# A two-helix minibinder against a folate pathway pyrophosphokinase

A histidine at the start of a short helix distinguished the binding site on the target, 2-amino-4-hydroxy-6-hydroxymethyldihydropteridine pyrophosphokinase from Muribaculaceae. A 63-residue minibinder was modelled against this surface. All structures and binding outcomes here were computed predictions, not experimental measurements.

Target sequence: MLHKVYINIGSNQGDRETAIGRAVALIEHLCGSPARRSPIIESDPWGYKSSNRFMNMGIVIMTSMPPEKMLKSLLDIEKSISSASHRDGSGNYVDRIIDIDLIAYDDLIIDSESLTLPHPRMHLREFVLRPLALLWPDWRHPILDLTAQELLDSMTSL

Starting binder sequence: MKKITKEEIKKVIKKIKFLRRMIRAVLKANKENGGNPKLFEKVLRQFKIKFKQLIKFLKKRSQ

Predicted starting complex, target first:
Amino acid sequence: MLHKVYINIGSNQGDRETAIGRAVALIEHLCGSPARRSPIIESDPWGYKSSNRFMNMGIVIMTSMPPEKMLKSLLDIEKSISSASHRDGSGNYVDRIIDIDLIAYDDLIIDSESLTLPHPRMHLREFVLRPLALLWPDWRHPILDLTAQELLDSMTSL
Amino acid sequence: MKKITKEEIKKVIKKIKFLRRMIRAVLKANKENGGNPKLFEKVLRQFKIKFKQLIKFLKKRSQ
Repeated sequence: MLHKVYINIGSNQGDRETAIGRAVALIEHLCGSPARRSPIIESDPWGYKSSNRFMNMGIVIMTSMPPEKMLKSLLDIEKSISSASHRDGSGNYVDRIIDIDLIAYDDLIIDSESLTLPHPRMHLREFVLRPLALLWPDWRHPILDLTAQELLDSMTSL
Repeated sequence: MKKITKEEIKKVIKKIKFLRRMIRAVLKANKENGGNPKLFEKVLRQFKIKFKQLIKFLKKRSQ
């Protein structure tokens, strides 16, 4: 069964743009299909004051993979990119330079120990909502019955 | 009058539980940002409307 999936990819350490590009390429290989990509967004970390700014990209991709298998594969991709960037240090690991978040899988609602879909905090994150609104404008949150743009409007009309 | 299946009731209860989790996340975020009453106000209003709609749906089936 073919699924439409929205994934958000972020980095705040090292060569952020290259790490994001590698993550997307690996996800495309995993799914056997091309991803539709958003522009990269640079933002401050939500809820913290930090000198490290995030770069985030949203992607939409088609896959026949079930959500739990996709989550496991995305975690493996995260590890592979972090492991590849860790080659200099005698004991000085770069802990993680990429974050891959599974946000939405069609209109599925999953709430298990290992996986919550849609992402339970997406409604607080402009860097998640803005690319989603661009790439998948007719996506509706399965609980709220709101599009990503409607959610984004609720945040940004301060 | 519409019949509501056991499966439909379970789905609505699941949505209510998830929505409460989302509301709690907003309240926590607001507290962490100094308790600004205007921050997230519009988002919370929309969530409360949806919450009331789901509760009303469940109550109608008891008639």

The histidine was H123; like every residue numbered above 100 here, it belonged to the target, while lower numbers denote the binder. Each round introduced mutations into the template, the best design so far, and was judged against it.

## The two binder helices

Round 1 introduced E32D/L39M/V43Y. E32 had no steady target contact, L39 grazed L158, and V43 packed against S154 and M155. Swapping in these residues was predicted to leave a weaker binder. No reliable pose emerged, so the new contacts were unknown. Tyrosine may have been too bulky and rigid for the valine's place, and the template remained the starting design.

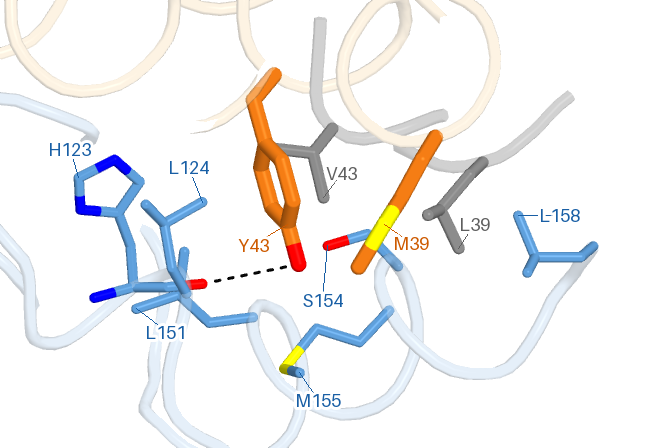
V43Y and L39M near H123, S154, M155 and L158, with old side chains in gray, new ones in orange and target residues in blue. Each close-up shows one of several predicted models, with close polar atoms joined by dashes; the discussion ignores those that don't recur across predictions.

Round 2 tested K15W/F18L/K42H. K15 lay against I109 and I143, and K42 against S154, while F18 covered a largely nonpolar patch formed by I109, T116, L117, P118, P120 and I143. Against the target, the set made for a far worse predicted binder. Its placement was uncertain. Leucine may have spanned the patch poorly, although the large indole at position 15 could equally have interfered.

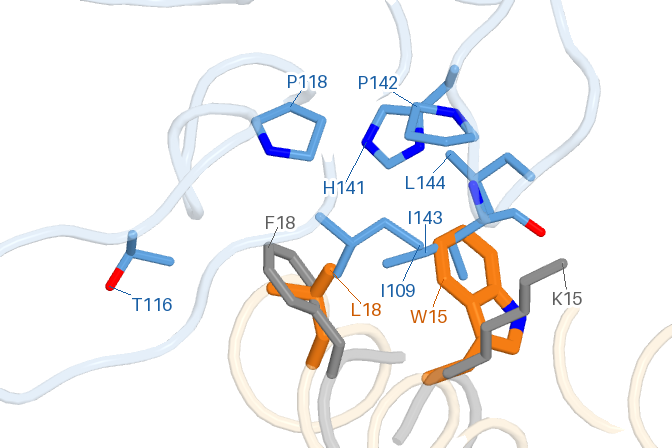
F18L and K15W, overlaid on the template pose, near I109, P118 and I143.

In round 3, K14E/M22I replaced a lysine that packed on I109 and hydrogen-bonded to its backbone, and a methionine that packed against H123, H141 and L144, with a backbone hydrogen bond involving H123. The variant's predicted affinity decreased sharply, and it found no convincing pose. Glutamate cannot donate a hydrogen bond as lysine does, and branched isoleucine lacks methionine's reach, so either change could have contributed.

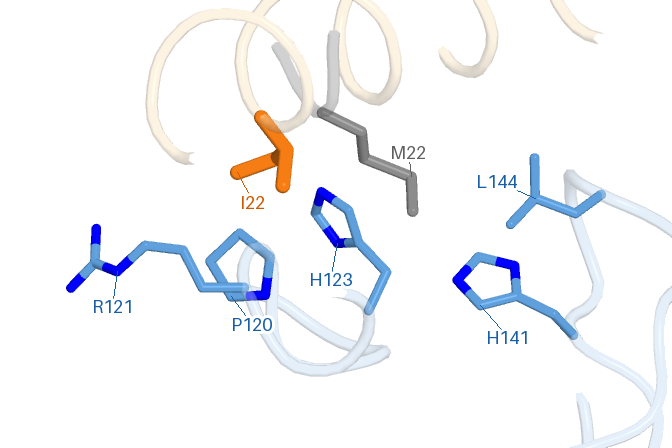
M22I, overlaid on the template pose, near H123, H141 and L144.

Round 4 combined V26I/K42E, at residues that rested on L124 and S154, respectively. Against the template, the pair likely lost on binding by a wide margin. The model could not place it with confidence. One possible cause was the new negative charge near a target helix already carrying E150 and D153, though the extra bulk at position 26 was not tested separately.

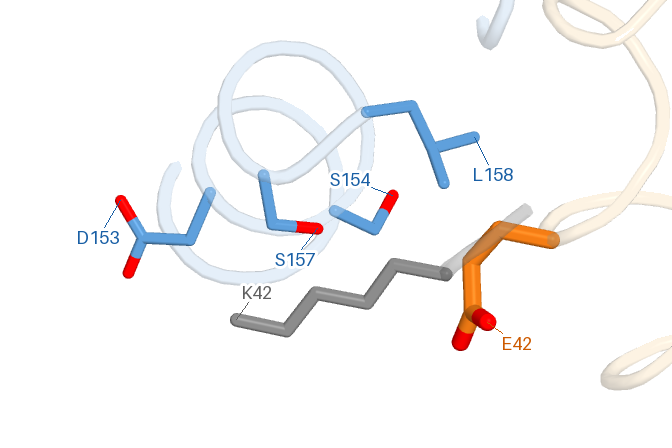
K42E beside D153, S154, S157 and L158.

## The proline patch and the outer polar contacts

Round 5 made F18A/V26R/F47M, altering the ring on the patch around P118 and P120, the valine on L124, and a second ring that packed against H123 and L144. Swapping these in was expected to leave a much weaker binder. No dependable pose was obtained. Removing both aromatic rings while putting a charge beside a leucine probably sacrificed too much nonpolar packing.

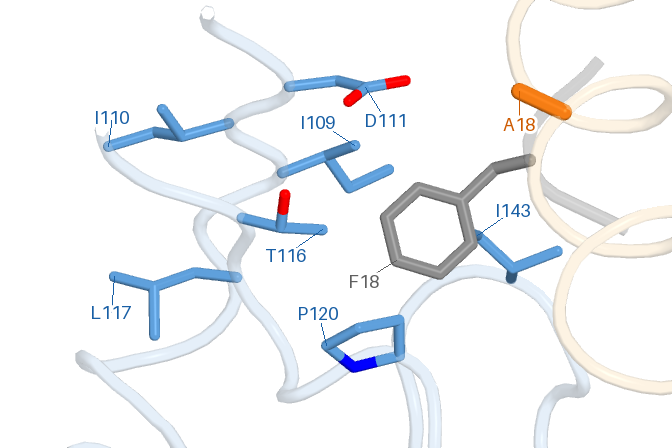
F18A, overlaid on the template pose, facing I109, T116, P120 and I143.

Round 6 introduced F18R/R21V/Q46V. Besides F18 on its patch, this affected R21, which formed a salt bridge with D111 and packed on T116, and Q46, which hydrogen-bonded to S154. The combination made for a far worse binder in the prediction, with no settled pose. Valine's side chain could supply neither polar interaction, so the loss need not have come from position 18.

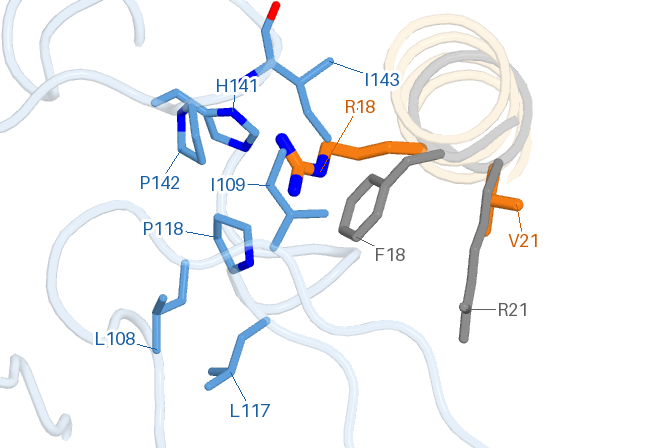
F18R and R21V, overlaid on the template pose, near I109, L117, P118 and I143.

The mutations of round 7 were F18V/V43T/K50Y. F18 occupied the proline patch, V43 touched S154 and M155, and K50 formed a salt bridge with D145. Computed affinity decreased, and the binding geometry was left unresolved. A short side chain on the patch, a more polar one at position 43 and the loss of charge at position 50 were all plausible causes.

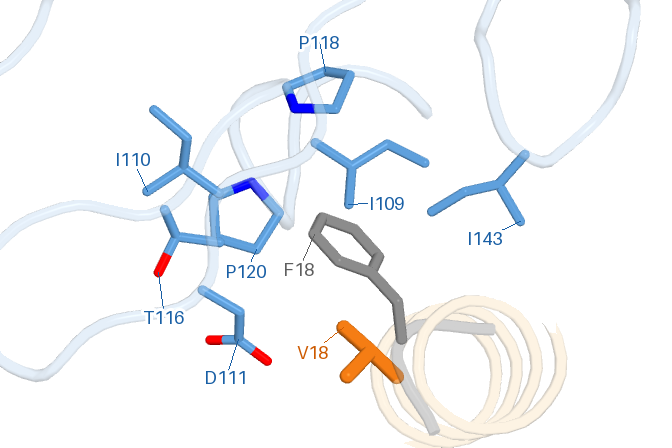
F18V, overlaid on the template pose, near I109, T116, P118 and P120.

Round 8 paired L19Q/Q46F. L19 only brushed I143 and L144, whereas Q46 made its hydrogen bond to S154. Against the template, the variant likely lost heavily on binding. It could not be reliably positioned. Phenylalanine had no way to keep the hydrogen bond, and glutamine may have been too polar beside the target's aliphatic side chains.

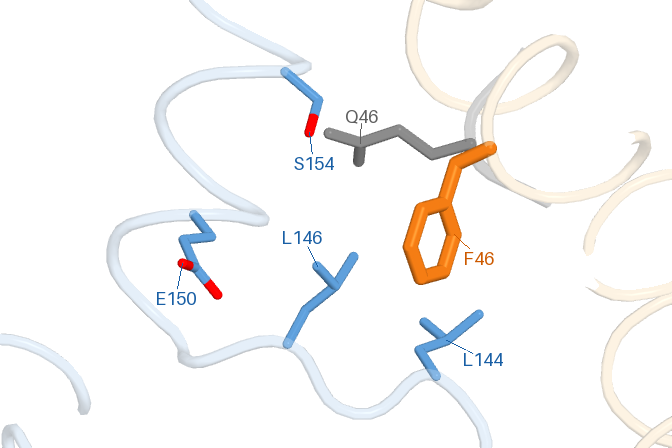
Q46F, overlaid on the template pose, near L144, L146, E150 and S154.

## Around H123 and L144

Round 9 tested E32M/F47T/K50N. E32 had no persistent partner, F47 lay against H123 and L144, and K50 paired with D145. The substitutions were predicted to leave a far weaker binder, and no trustworthy complex formed in the model. Threonine and asparagine were both shorter than the residues they replaced, which may have withdrawn the second helix's support around L144.

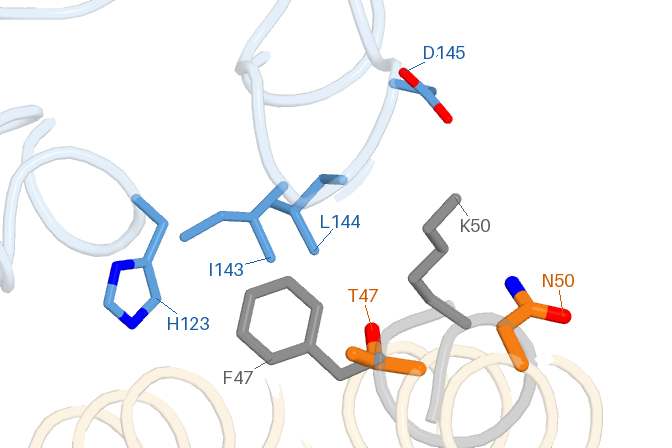
F47T and K50N, overlaid on the template pose, near H123, L144 and D145.

In round 10, V43Y/F47R changed the valine on S154 and M155 together with the phenylalanine on H123 and L144. Against the target, this made for a much worse predicted binder, again without a credible pose. Arginine may have been poorly suited to packing on L144, but tyrosine at position 43 had also featured in the loss of round 1.

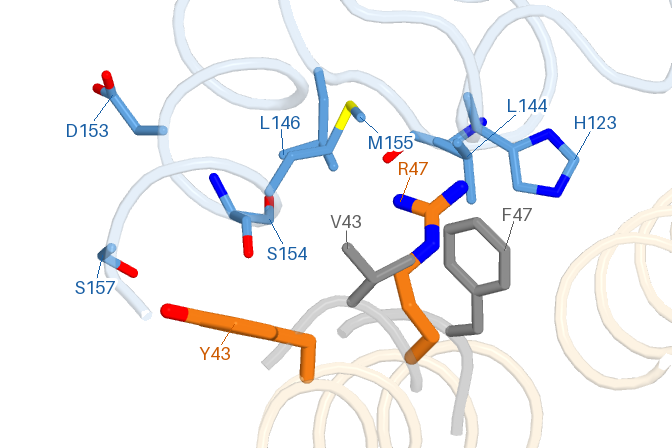
F47R and V43Y, overlaid on the template pose, near H123, L144, S154 and M155.

Round 11 introduced M22N/K38L. M22 sat among H123, H141 and L144, while K38 scarcely reached L158. Predicted affinity fell steeply, and the pose was indeterminate. Because K38 was peripheral, the likelier cause was replacing a long nonpolar side chain with a short amide at the centre of the interface.

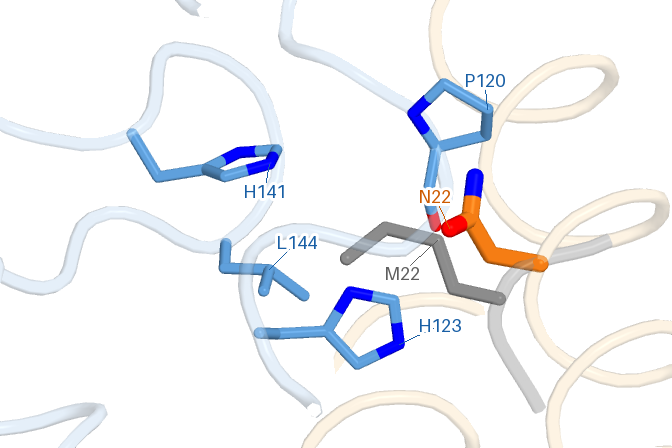
M22N among P120, H123, H141 and L144.

Round 12 made A25S/V43I/K50R. A25 had only marginal contact with R121, H123 and L124; V43 packed on S154 and M155; and K50 bridged to D145. Against the template, the set likely won on binding. S25 hydrogen-bonded to H123, and I43 packed on H123 and S154, forming a backbone-to-backbone hydrogen bond with the latter. R50 exchanged the salt bridge for packing on L144 and a hydrogen bond to the I143 backbone. These modest enlargements appeared to fit the site more closely, although their contributions could not be separated. The variant became the template.

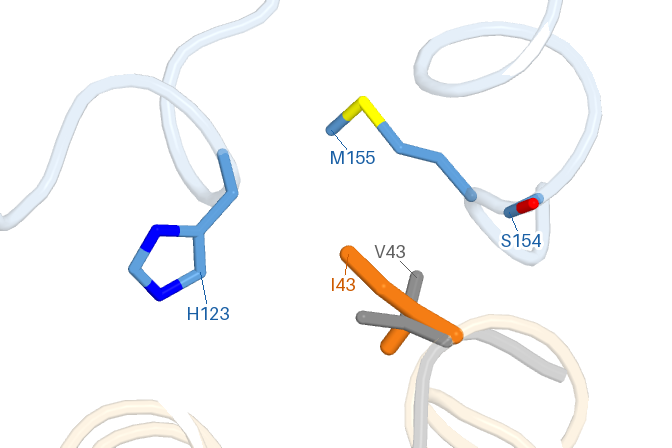
V43I beside H123, S154 and M155.

Round 13 applied F18Y/M22H to this template, in which F18 still covered its patch and M22 touched H123, H141, I143 and L144. Swapping in the pair was expected to leave a considerably weaker binder. No clear pose was found. A rigid, polar imidazole may have fitted badly where methionine could flex, or the tyrosine hydroxyl may have lacked room.

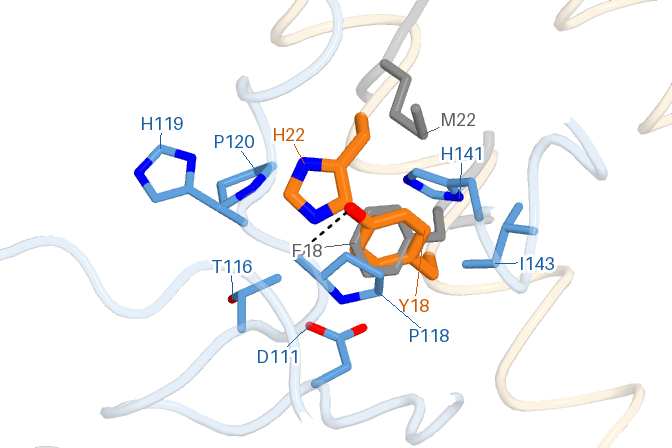
F18Y and M22H near T116, P118, P120, H141 and I143.

## The target's C-terminal segment and the first binder helix

Round 14 combined L39M/I43M. L39 had no steady contact in the template, while I43 packed on H123 and S154 and shared a backbone hydrogen bond with S154. The pair made for a far better predicted binder. M43 kept those interactions, and M39 gained a backbone-to-backbone hydrogen bond with T156. Since that bond did not involve the side chain, the flexible methionines may have acted indirectly, letting the helix settle against the target's tail. L39M had also been part of the loss in round 1, so any benefit from it appeared to depend on context. Both mutations were carried forward.

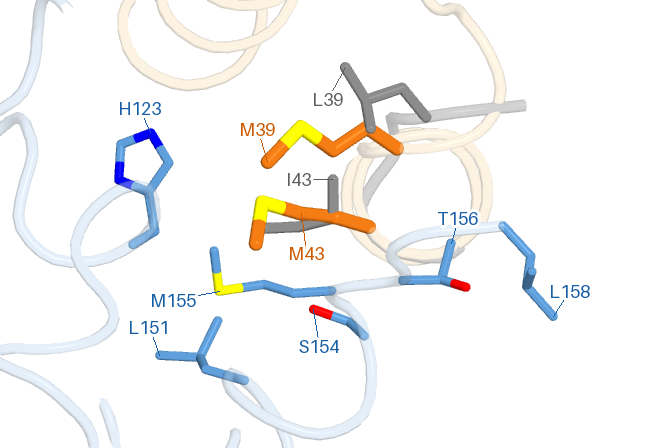
I43M and L39M near H123, S154, M155 and T156.

Round 15 tested M22Q/A29L. M22 packed against H123, H141, I143 and L144, and A29 against L124. The variant's predicted affinity decreased greatly. The binder shifted, leaving Q22 on P120 and L29 without a steady partner. F18 lost L117, P118 and P120 and moved against D111, while K15 gained a hydrogen bond to the P142 backbone and L19 packed on I143. Either the polar amide or the added bulk at position 29 may have displaced the first helix.

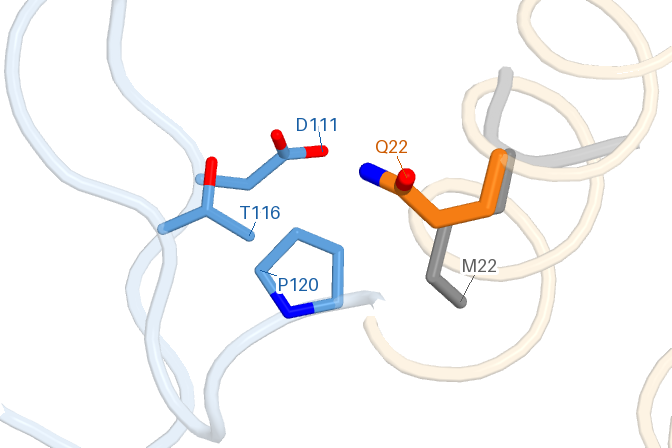
M22Q near D111, T116 and P120, with the template overlaid on the variant's pose.

Round 16 introduced F18R/E41K, replacing the ring on the proline patch and a glutamate with no lasting target contact. Against the template, the variant likely tied on binding. R18 packed on D111 and I143, formed a salt bridge with D111, and hydrogen-bonded to the backbones of L117 and P118. K41 made no steady contact; elsewhere, K14 gained packing on D111 and M43 on M155. Arginine's polar interactions apparently offset the lost aromatic packing, suggesting that the loss in round 6 arose from the accompanying mutations or the different template. The template was retained.

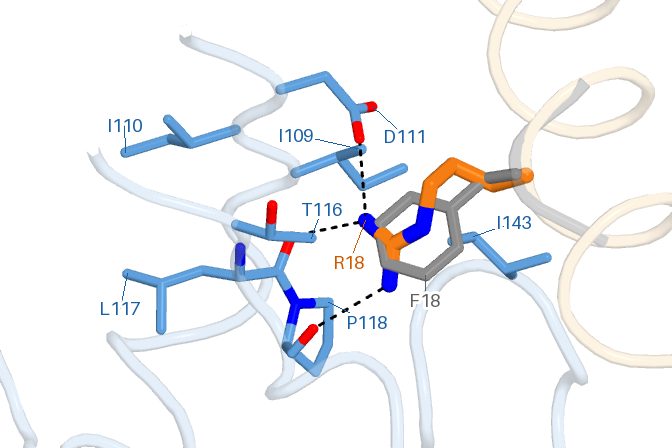
F18R near D111, L117, P118 and I143.

## The interface as a whole

The best design came from round 14 and carried A25S/L39M/V43M/K50R. It had a confidently modelled interface and was predicted to bind far better than the starting design.

Final binder sequence: MKKITKEEIKKVIKKIKFLRRMIRSVLKANKENGGNPKMFEKMLRQFKIRFKQLIKFLKKRSQ

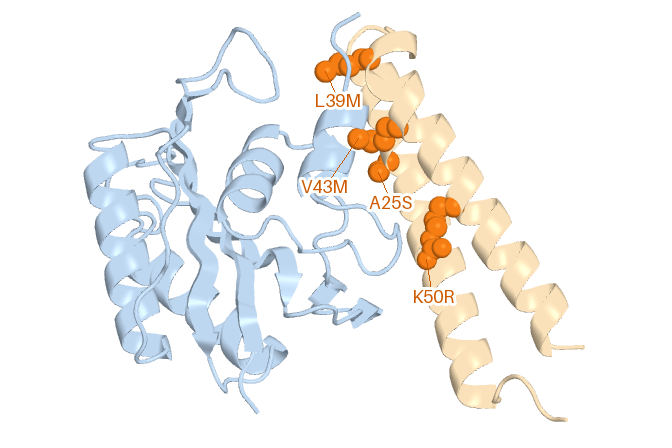
The final complex, with the target in pale blue, the binder in pale orange and side chains differing from the start as orange spheres.

The predictions favored nonpolar packing around the target's H123 and L144, supplied by methionine at binder position 22 and phenylalanine at 47, with serine at 25 hydrogen-bonding to H123. At position 18, they favored phenylalanine across the proline patch, with arginine a comparable alternative that engaged D111 and the nearby backbone. On the second helix, the preferred combination was flexible methionines at 39 and 43, against the target's tail and H123, and arginine at 50, reaching I143 and L144. K14 and K15 on I109, R21 on D111, and A29 and F40 on L124 completed the edges.

The predictions disfavored variants with branched or polar replacements for M22, replacements for F47, smaller aliphatic residues or tyrosine at 18, tyrosine or threonine at 43, or nonpolar residues at 46. Because every round changed several positions, these were cautions drawn from combinations rather than established effects of single mutations.